# Substitutions in a minibinder against riboflavin synthase

Target, riboflavin synthase from Actinomycetota: MFTGIINSIGNIESRNIDEIQISTDNDLYHGLESGTSISVDGTCLTLRDYNDDFLNFQVSEETFSRTVAKEYEKDVKTNLELPATLTTFLSGHIVQGHVDNTSVVTNIVENDNNLWTYHFKNTDTRYIVDKGSVTINGISLTVVNPNKDEFSVAVINETYQRTNLKYLKIGSIVNIEYDILAKYMERMINDK

Starting binder: MTEIERQILFYQVKKSALQFEALSLFLSNKNFSERQKRRAISLWKQIKEAQSKILELQIKRSQ

Modelled complex:
Amino acid sequence: MFTGIINSIGNIESRNIDEIQISTDNDLYHGLESGTSISVDGTCLTLRDYNDDFLNFQVSEETFSRTVAKEYEKDVKTNLELPATLTTFLSGHIVQGHVDNTSVVTNIVENDNNLWTYHFKNTDTRYIVDKGSVTINGISLTVVNPNKDEFSVAVINETYQRTNLKYLKIGSIVNIEYDILAKYMERMINDK
Amino acid sequence: MTEIERQILFYQVKKSALQFEALSLFLSNKNFSERQKRRAISLWKQIKEAQSKILELQIKRSQ
Repeated sequence: MFTGIINSIGNIESRNIDEIQISTDNDLYHGLESGTSISVDGTCLTLRDYNDDFLNFQVSEETFSRTVAKEYEKDVKTNLELPATLTTFLSGHIVQGHVDNTSVVTNIVENDNNLWTYHFKNTDTRYIVDKGSVTINGISLTVVNPNKDEFSVAVINETYQRTNLKYLKIGSIVNIEYDILAKYMERMINDK
Repeated sequence: MTEIERQILFYQVKKSALQFEALSLFLSNKNFSERQKRRAISLWKQIKEAQSKILELQIKRSQ
């Protein structure tokens, strides 16, 4: 389980059929054991091993086809999060690390006071609710002004600087995970 | 810790507690009574209110 609070940016060093290698300068990722789950752009990946200063992940063909991992190549920046601990309640929301969909950045607006608004295509309107939470590339963000075509998120400077959001452009593909509570609420309200 | 940082932490703790209560309600029940549905709706509203307040405070802190 994750929170959507990113604690490192990783660099893609290589990608092949069933493996991704990621480097990071964050000491929390040093010497992790095989089998550790790590969120990589919101995808829960299993650490195969840590050697030669690289995190080596086993990645399935399904994961490549369903997520932004199909776009990974050397020097792509990824958001990393270690599994939740006793600090889980502090800032994000409940994030499983299971990508539901991908979307595309449709606009980026830099506002006054070091605030950004990112716009995304709204591909499943059932789970995107105003003032609700959504996970974008593993980042817990607050939904703003959703409609049938798009939704936006407000991004404060800390989030912009600490995540791969600062590298995105209009047309960039992102991972989406919908809030599990939004899914449960929608089902409960609309279930017969 | 500044006052605004204390307020952010308060609402983050509140939101986290509300999220776990809502999740527990959903995981413990396959079908929901009307009372449980009203509780779930109330929890969801309070979660969104806390989320919005945290964002407001974070924006204010950065000004």

Every structure and binding effect described here is predicted by computation, not measured.

Step 1. The substitution I41→M alters a binder residue that rests against target M185. Predicted binding is essentially unchanged, so the starting design is kept. The methionine also reaches target M188, to no evident benefit.

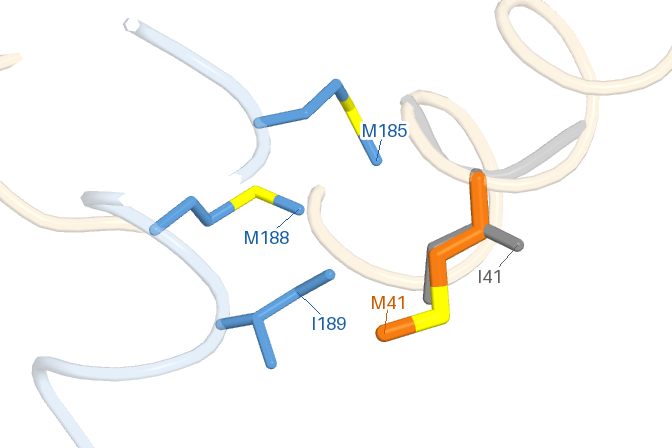
I41→M, with the old side chain gray, the new one orange, and target M185, M188 and I189 blue. In every panel, a dashed line is a polar contact in that particular model; the text counts only contacts that most of the models share.

Step 2. A40→F replaces a small second-helix residue touching target M188. The predicted effect is negative. The new ring meets target L181, Y184, M185 and M188, but binder L23 loses target L181, and binder F26 loses target L181 and M185. The added bulk probably displaces existing packing.

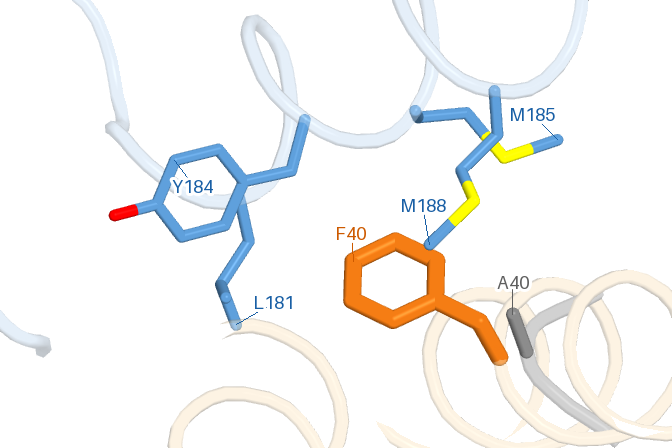
A40→F with target L181, Y184, M185 and M188.

Step 3. L23→E puts a charge where leucine contacts target I94 and L181. Predicted affinity stays about level, and the substitution is dropped. Glutamate retains only target I94, and binder F26 also loses target L181, so these losses seem tolerable.

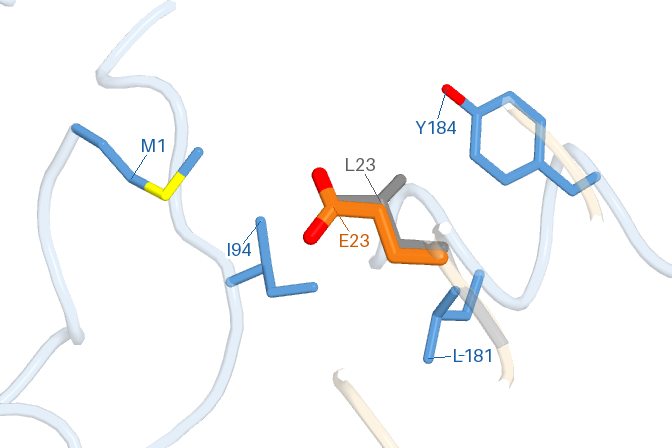
L23→E with target M1, I94, L181 and Y184.

Step 4. In L9→T + F20→E + F26→M + L55→T, the first two original residues graze the target, one at L90 and the other at M1 and F89. Binder F26 lies against target L181, Y184, M185 and M188, and binder L55 against target T142 and A154. The modelled interaction gets weaker. Methionine keeps the ring's partners, but binder T9 and E20 make no lasting contact and T55 only brushes target T142. Reduced hydrophobic surface is a plausible shared cause.

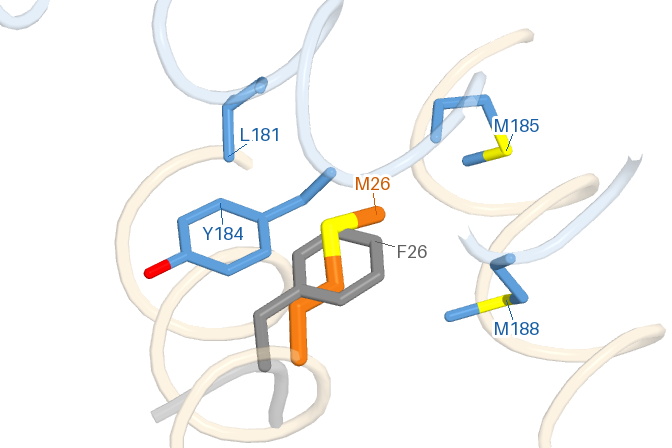
F26→M with target L181, Y184, M185 and M188.

Step 5. S16→V + W44→F + K48→P + Q58→L replaces a serine hydrogen-bonded to the backbone of target F89, a tryptophan on target V129, L181, A182 and M185, and residues touching target K131 and I156. The calculation strongly disfavors the set. Valine trades the hydrogen bond for packing against target F89 and L90, while the others keep their partners. Proline may distort the second helix, though its effect is not isolated.

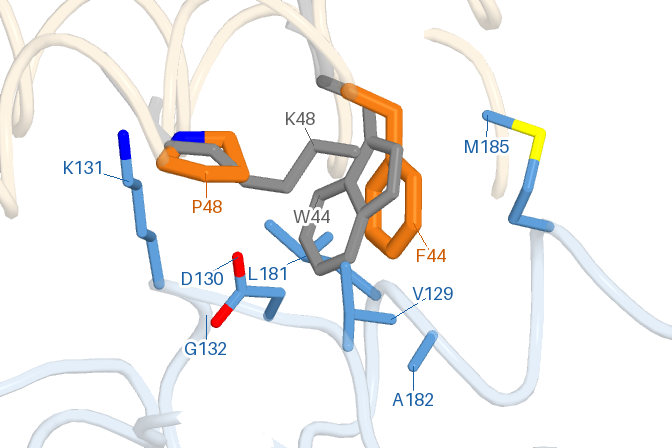
W44→F + K48→P with target V129, K131, L181, A182 and M185.

Step 6. S16→I + F26→I + L27→V + K48→Q changes the same serine, the ring on the target's L181–M188 helix, a leucine grazing target Y184 and the lysine on target K131. Predicted binding is much weaker. Binder I16 touches target F89 without a hydrogen bond, binder I26 keeps only target Y184, binder V27 loses contact, and binder Q48 stays on target K131. The missing bond and ring may both matter.

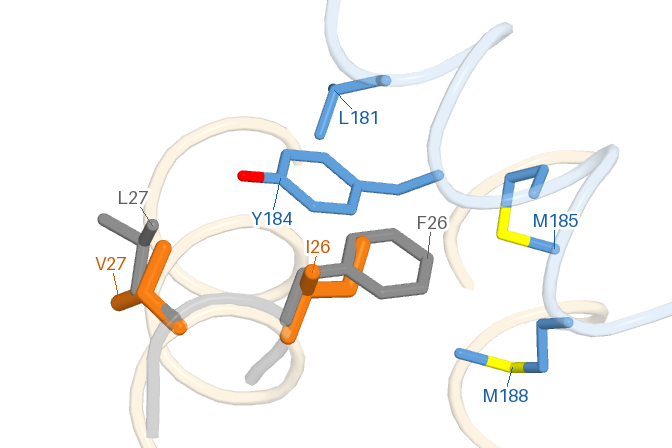
F26→I + L27→V with target L181, Y184, M185 and M188.

Step 7. Q51→N shortens a second-helix amide that touches and hydrogen-bonds to target T142. Predicted affinity is higher, and this becomes the best design so far. Asparagine bonds instead to the backbone of target K131 and to target S133. Its shorter reach apparently suits the polar groups of this strand.

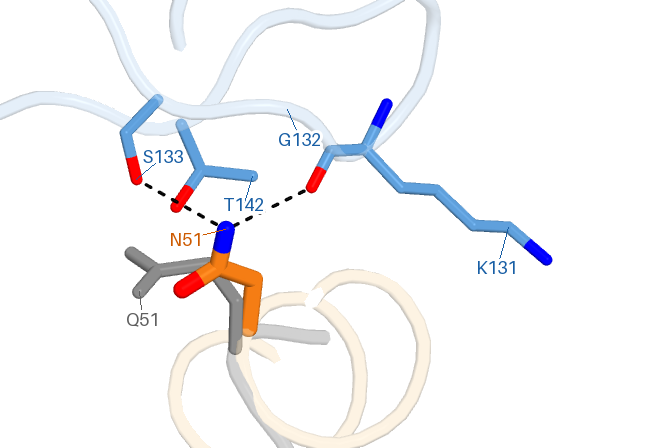
Q51→N with target K131, G132, S133 and T142.

Step 8. L9→V + A40→M + K48→N + N51→L replaces residues next to target L90, M188 and K131, respectively, along with the new asparagine. The predicted effect is strongly negative. Binder V9 loses contact, binder M40 adds target M185, and binder N48 remains on target K131. Leucine's side chain cannot make the hydrogen bonds of binder N51, a likely cost alongside crowding at position 40.

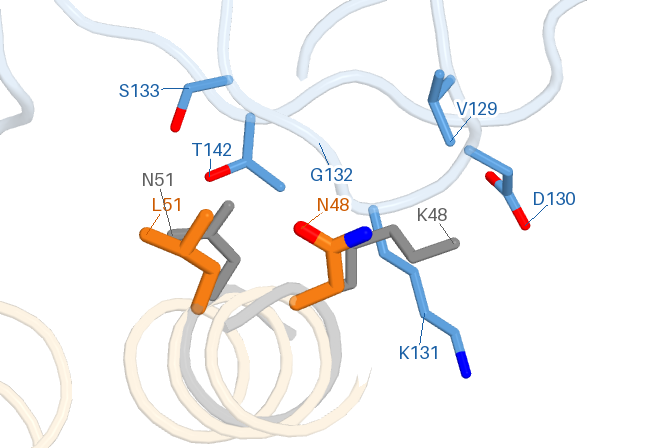
N51→L + K48→N with target K131, G132, S133 and T142.

Step 9. W44→Y exchanges the aromatic residue now resting on target L181, A182 and M185. The calculation shows no clear preference, so tryptophan stays. Tyrosine holds the same partners, suggesting that a smaller ring suffices.

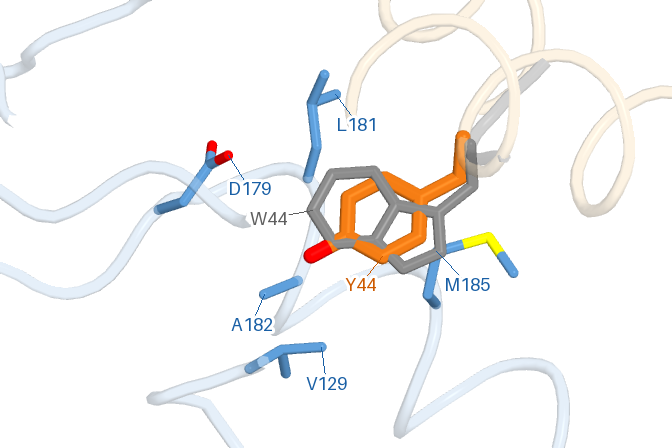
W44→Y with target L181, A182 and M185.

Step 10. K15→R replaces a first-helix lysine that hydrogen-bonds to the backbone of target G92. The modelled interaction is about as strong as before, and lysine is retained. Arginine bonds to the backbones of target S91 and G92, but either long, basic donor seems adequate.

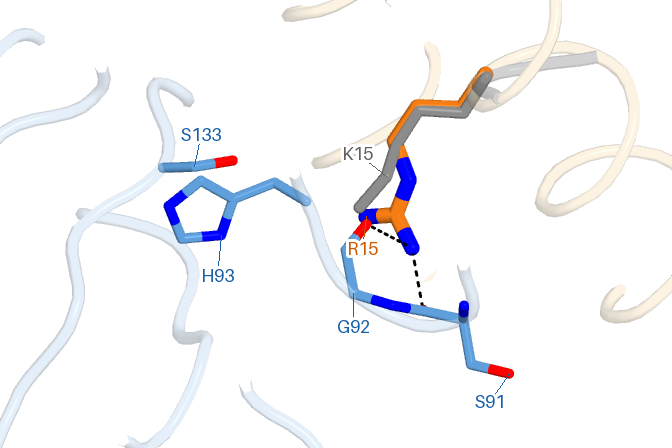
K15→R with target S91, G92, H93 and S133.

Step 11. F32→L alters a binder loop residue lying against target M188. The predicted effect is neutral, and the substitution is set aside. Leucine only skims that methionine, so close packing here appears dispensable.

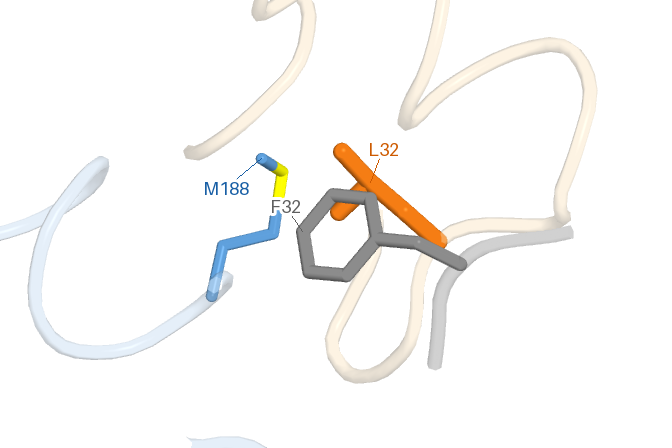
F32→L with target M188.

Step 12. K15→R + L27→E + F32→L + W44→Y combines the previous three substitutions, beside target G92, M188 and the L181 patch, with one at the leucine grazing target Y184. Predicted binding is stronger, and all four join N51 in the best design so far. Binder E27 lies against target Y184 and hydrogen-bonds to it, binder R15 bonds to the backbones of target S91 and G92, and binder L32 and Y44 keep their predecessors' partners. Since the other three are neutral singly, a carboxylate pairing with the tyrosine hydroxyl is a plausible explanation. However, L27→E is not tested alone, and the gain may need the combination.

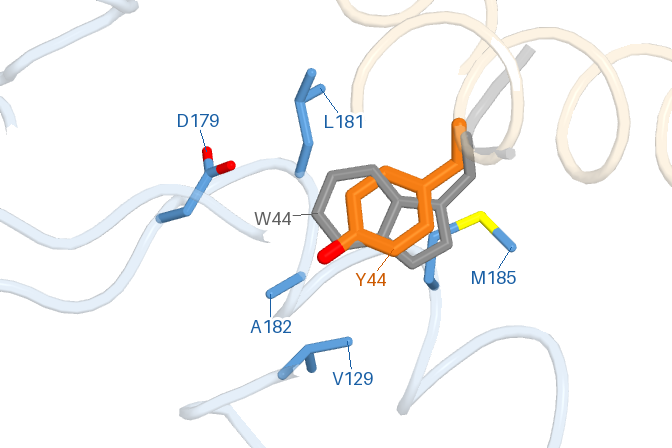
W44→Y with target V129, D179, L181, A182 and M185.

Step 13. L9→R + V13→I + R15→K + E27→Q changes two residues on target F89, the arginine bonded to target S91 and G92, and the glutamate bonded to target Y184. Predicted affinity hardly moves, and none is kept. Binder I13 stays on target F89 as binder R9 pulls back, lysine bonds only to target G92, and glutamine touches target Y184 without bonding. Either the lost bonds matter little, or a new one from binder Q19 to the backbone of target G92 compensates.

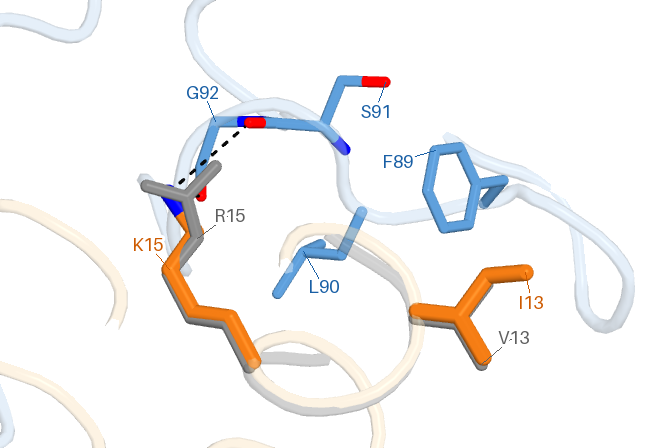
R15→K + V13→I with target F89, L90, S91 and G92.

Step 14. Q19→F + N51→F + Q58→N + Q63→N replaces four amides. On the target, the first touches H93 and L181, the second bonds to K131 and S133, the third meets I156 and the last grazes N113. The modelled interaction gets far weaker. Binder F19 contacts target I94, I180 and L181, binder F51 contacts target H93 and S133, and the asparagines touch target I156 and N113. Losing the hydrogen bonds at position 51 probably contributes, as in step 8.

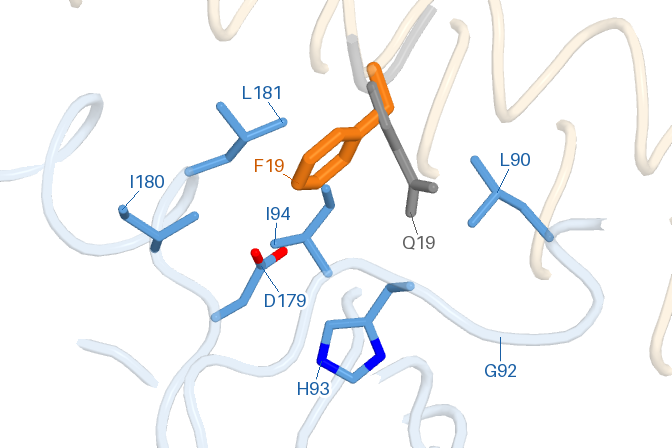
Q19→F with target H93, I94, I180 and L181.

Step 15. L23→F + E27→H + A40→I + S62→R alters the leucine on target I94 and I180, the glutamate on target Y184, the alanine on target M188 and a serine brushing target N113. The set is disfavored by the calculation. These contacts all persist, and arginine adds a hydrogen bond to the backbone of target N113, though binder L9 leaves target F89. The contacts offer no clear explanation; bulk at position 40 is one possibility.

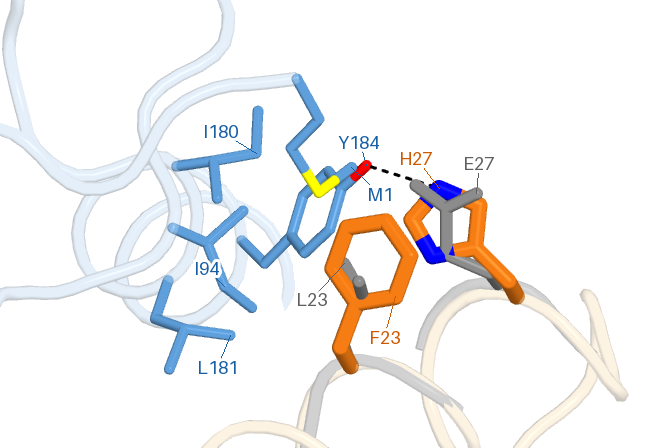
L23→F + E27→H with target I94, I180 and Y184.

Step 16. R61→N replaces the arginine that forms a salt bridge with target E158. Predicted binding is much the same, so arginine stays. Asparagine makes no stable contact, suggesting that the bridge contributes little.

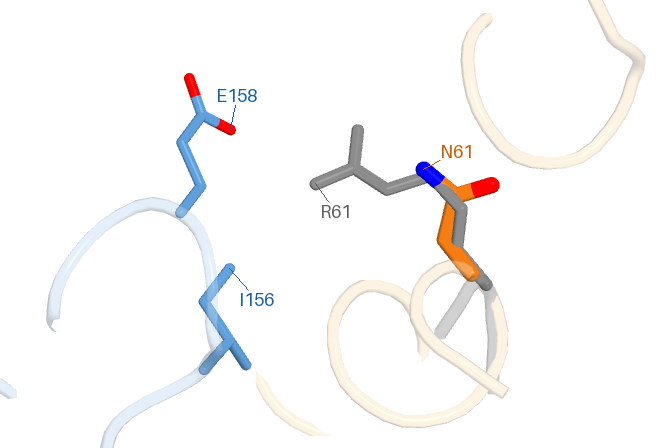
R61→N with target I156 and E158.

Step 17. Q12→N + I41→L + K48→R + S62→T changes a glutamine on target F89, an isoleucine on target M185 and M188, the lysine on target K131 and the serine near target N113. The calculation is indifferent, and the set is not carried forward. Asparagine shifts to target L90, arginine adds target V129 and G132, and the others keep their neighbors. These similar side chains seem broadly interchangeable.

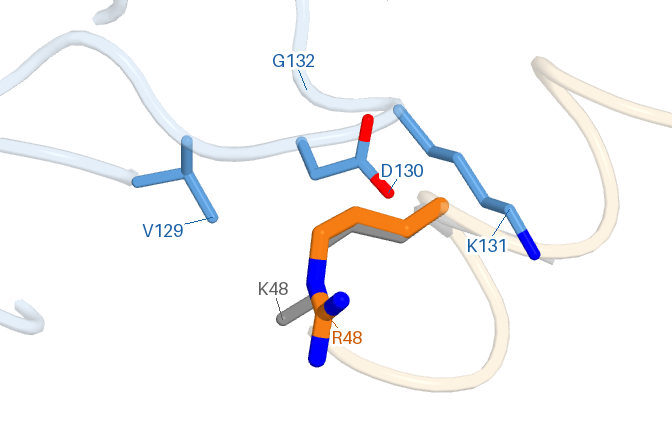
K48→R with target V129, D130, K131 and G132.

Step 18. R15→P + E27→A + K37→E + K48→V replaces the hydrogen-bonding partners of target S91, G92 and Y184, plus lysines touching target M188 and K131. Predicted affinity is much lower. Binder P15 and A27 lose contact, while binder E37 and V48 keep their partners and the glutamate gains a salt bridge to target K192. The lost hydrogen bonds and a proline within the first helix probably outweigh that bridge.

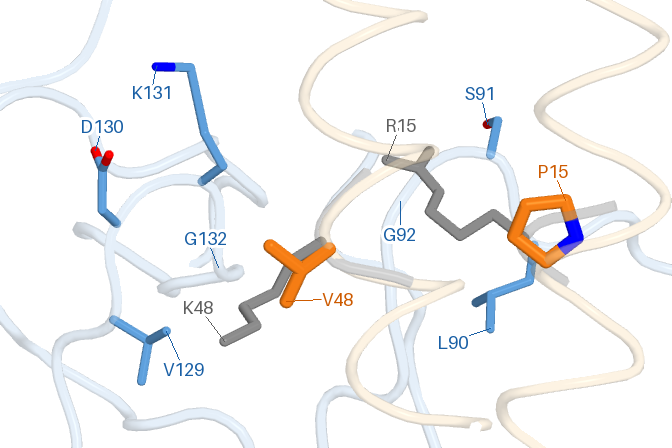
K48→V + R15→P with target S91, G92 and K131.

The best design overall comes from step 12. It carries K15→R + L27→E + F32→L + W44→Y + Q51→N, has a confidently modelled interface, and is predicted to bind more strongly than the start.

Final binder: MTEIERQILFYQVKRSALQFEALSLFESNKNLSERQKRRAISLYKQIKEANSKILELQIKRSQ

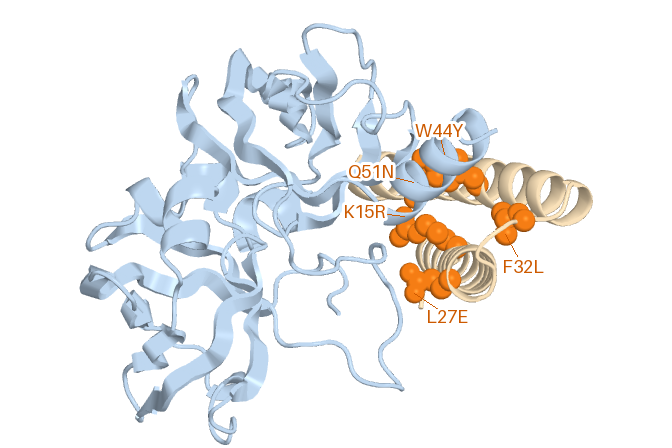
The final complex, with the target pale blue, the binder pale orange and side chains that differ from the start as orange spheres.

The predictions favor hydrophobic cover for the target helix bearing L181, Y184, M185 and M188. On the binder, this means phenylalanine at 26, tryptophan or tyrosine at 44, and isoleucine, leucine or methionine at 41, with a small alanine at 40. Around this patch they favor hydrogen-bonding side chains: most clearly asparagine at 51 for target K131 and S133, then lysine or arginine at 15 for the backbone near target G92, and, less certainly, glutamate or glutamine at 27 beside target Y184.

Binder positions 23, 32 and 61 each tolerate the single substitution tried. The calculation disfavors bulk at 40 and, on evidence from combined substitutions only, hydrophobic residues at 51 or 16, loss of the ring at 26, and proline in either helix. An extra contact or salt bridge does not reliably raise predicted affinity.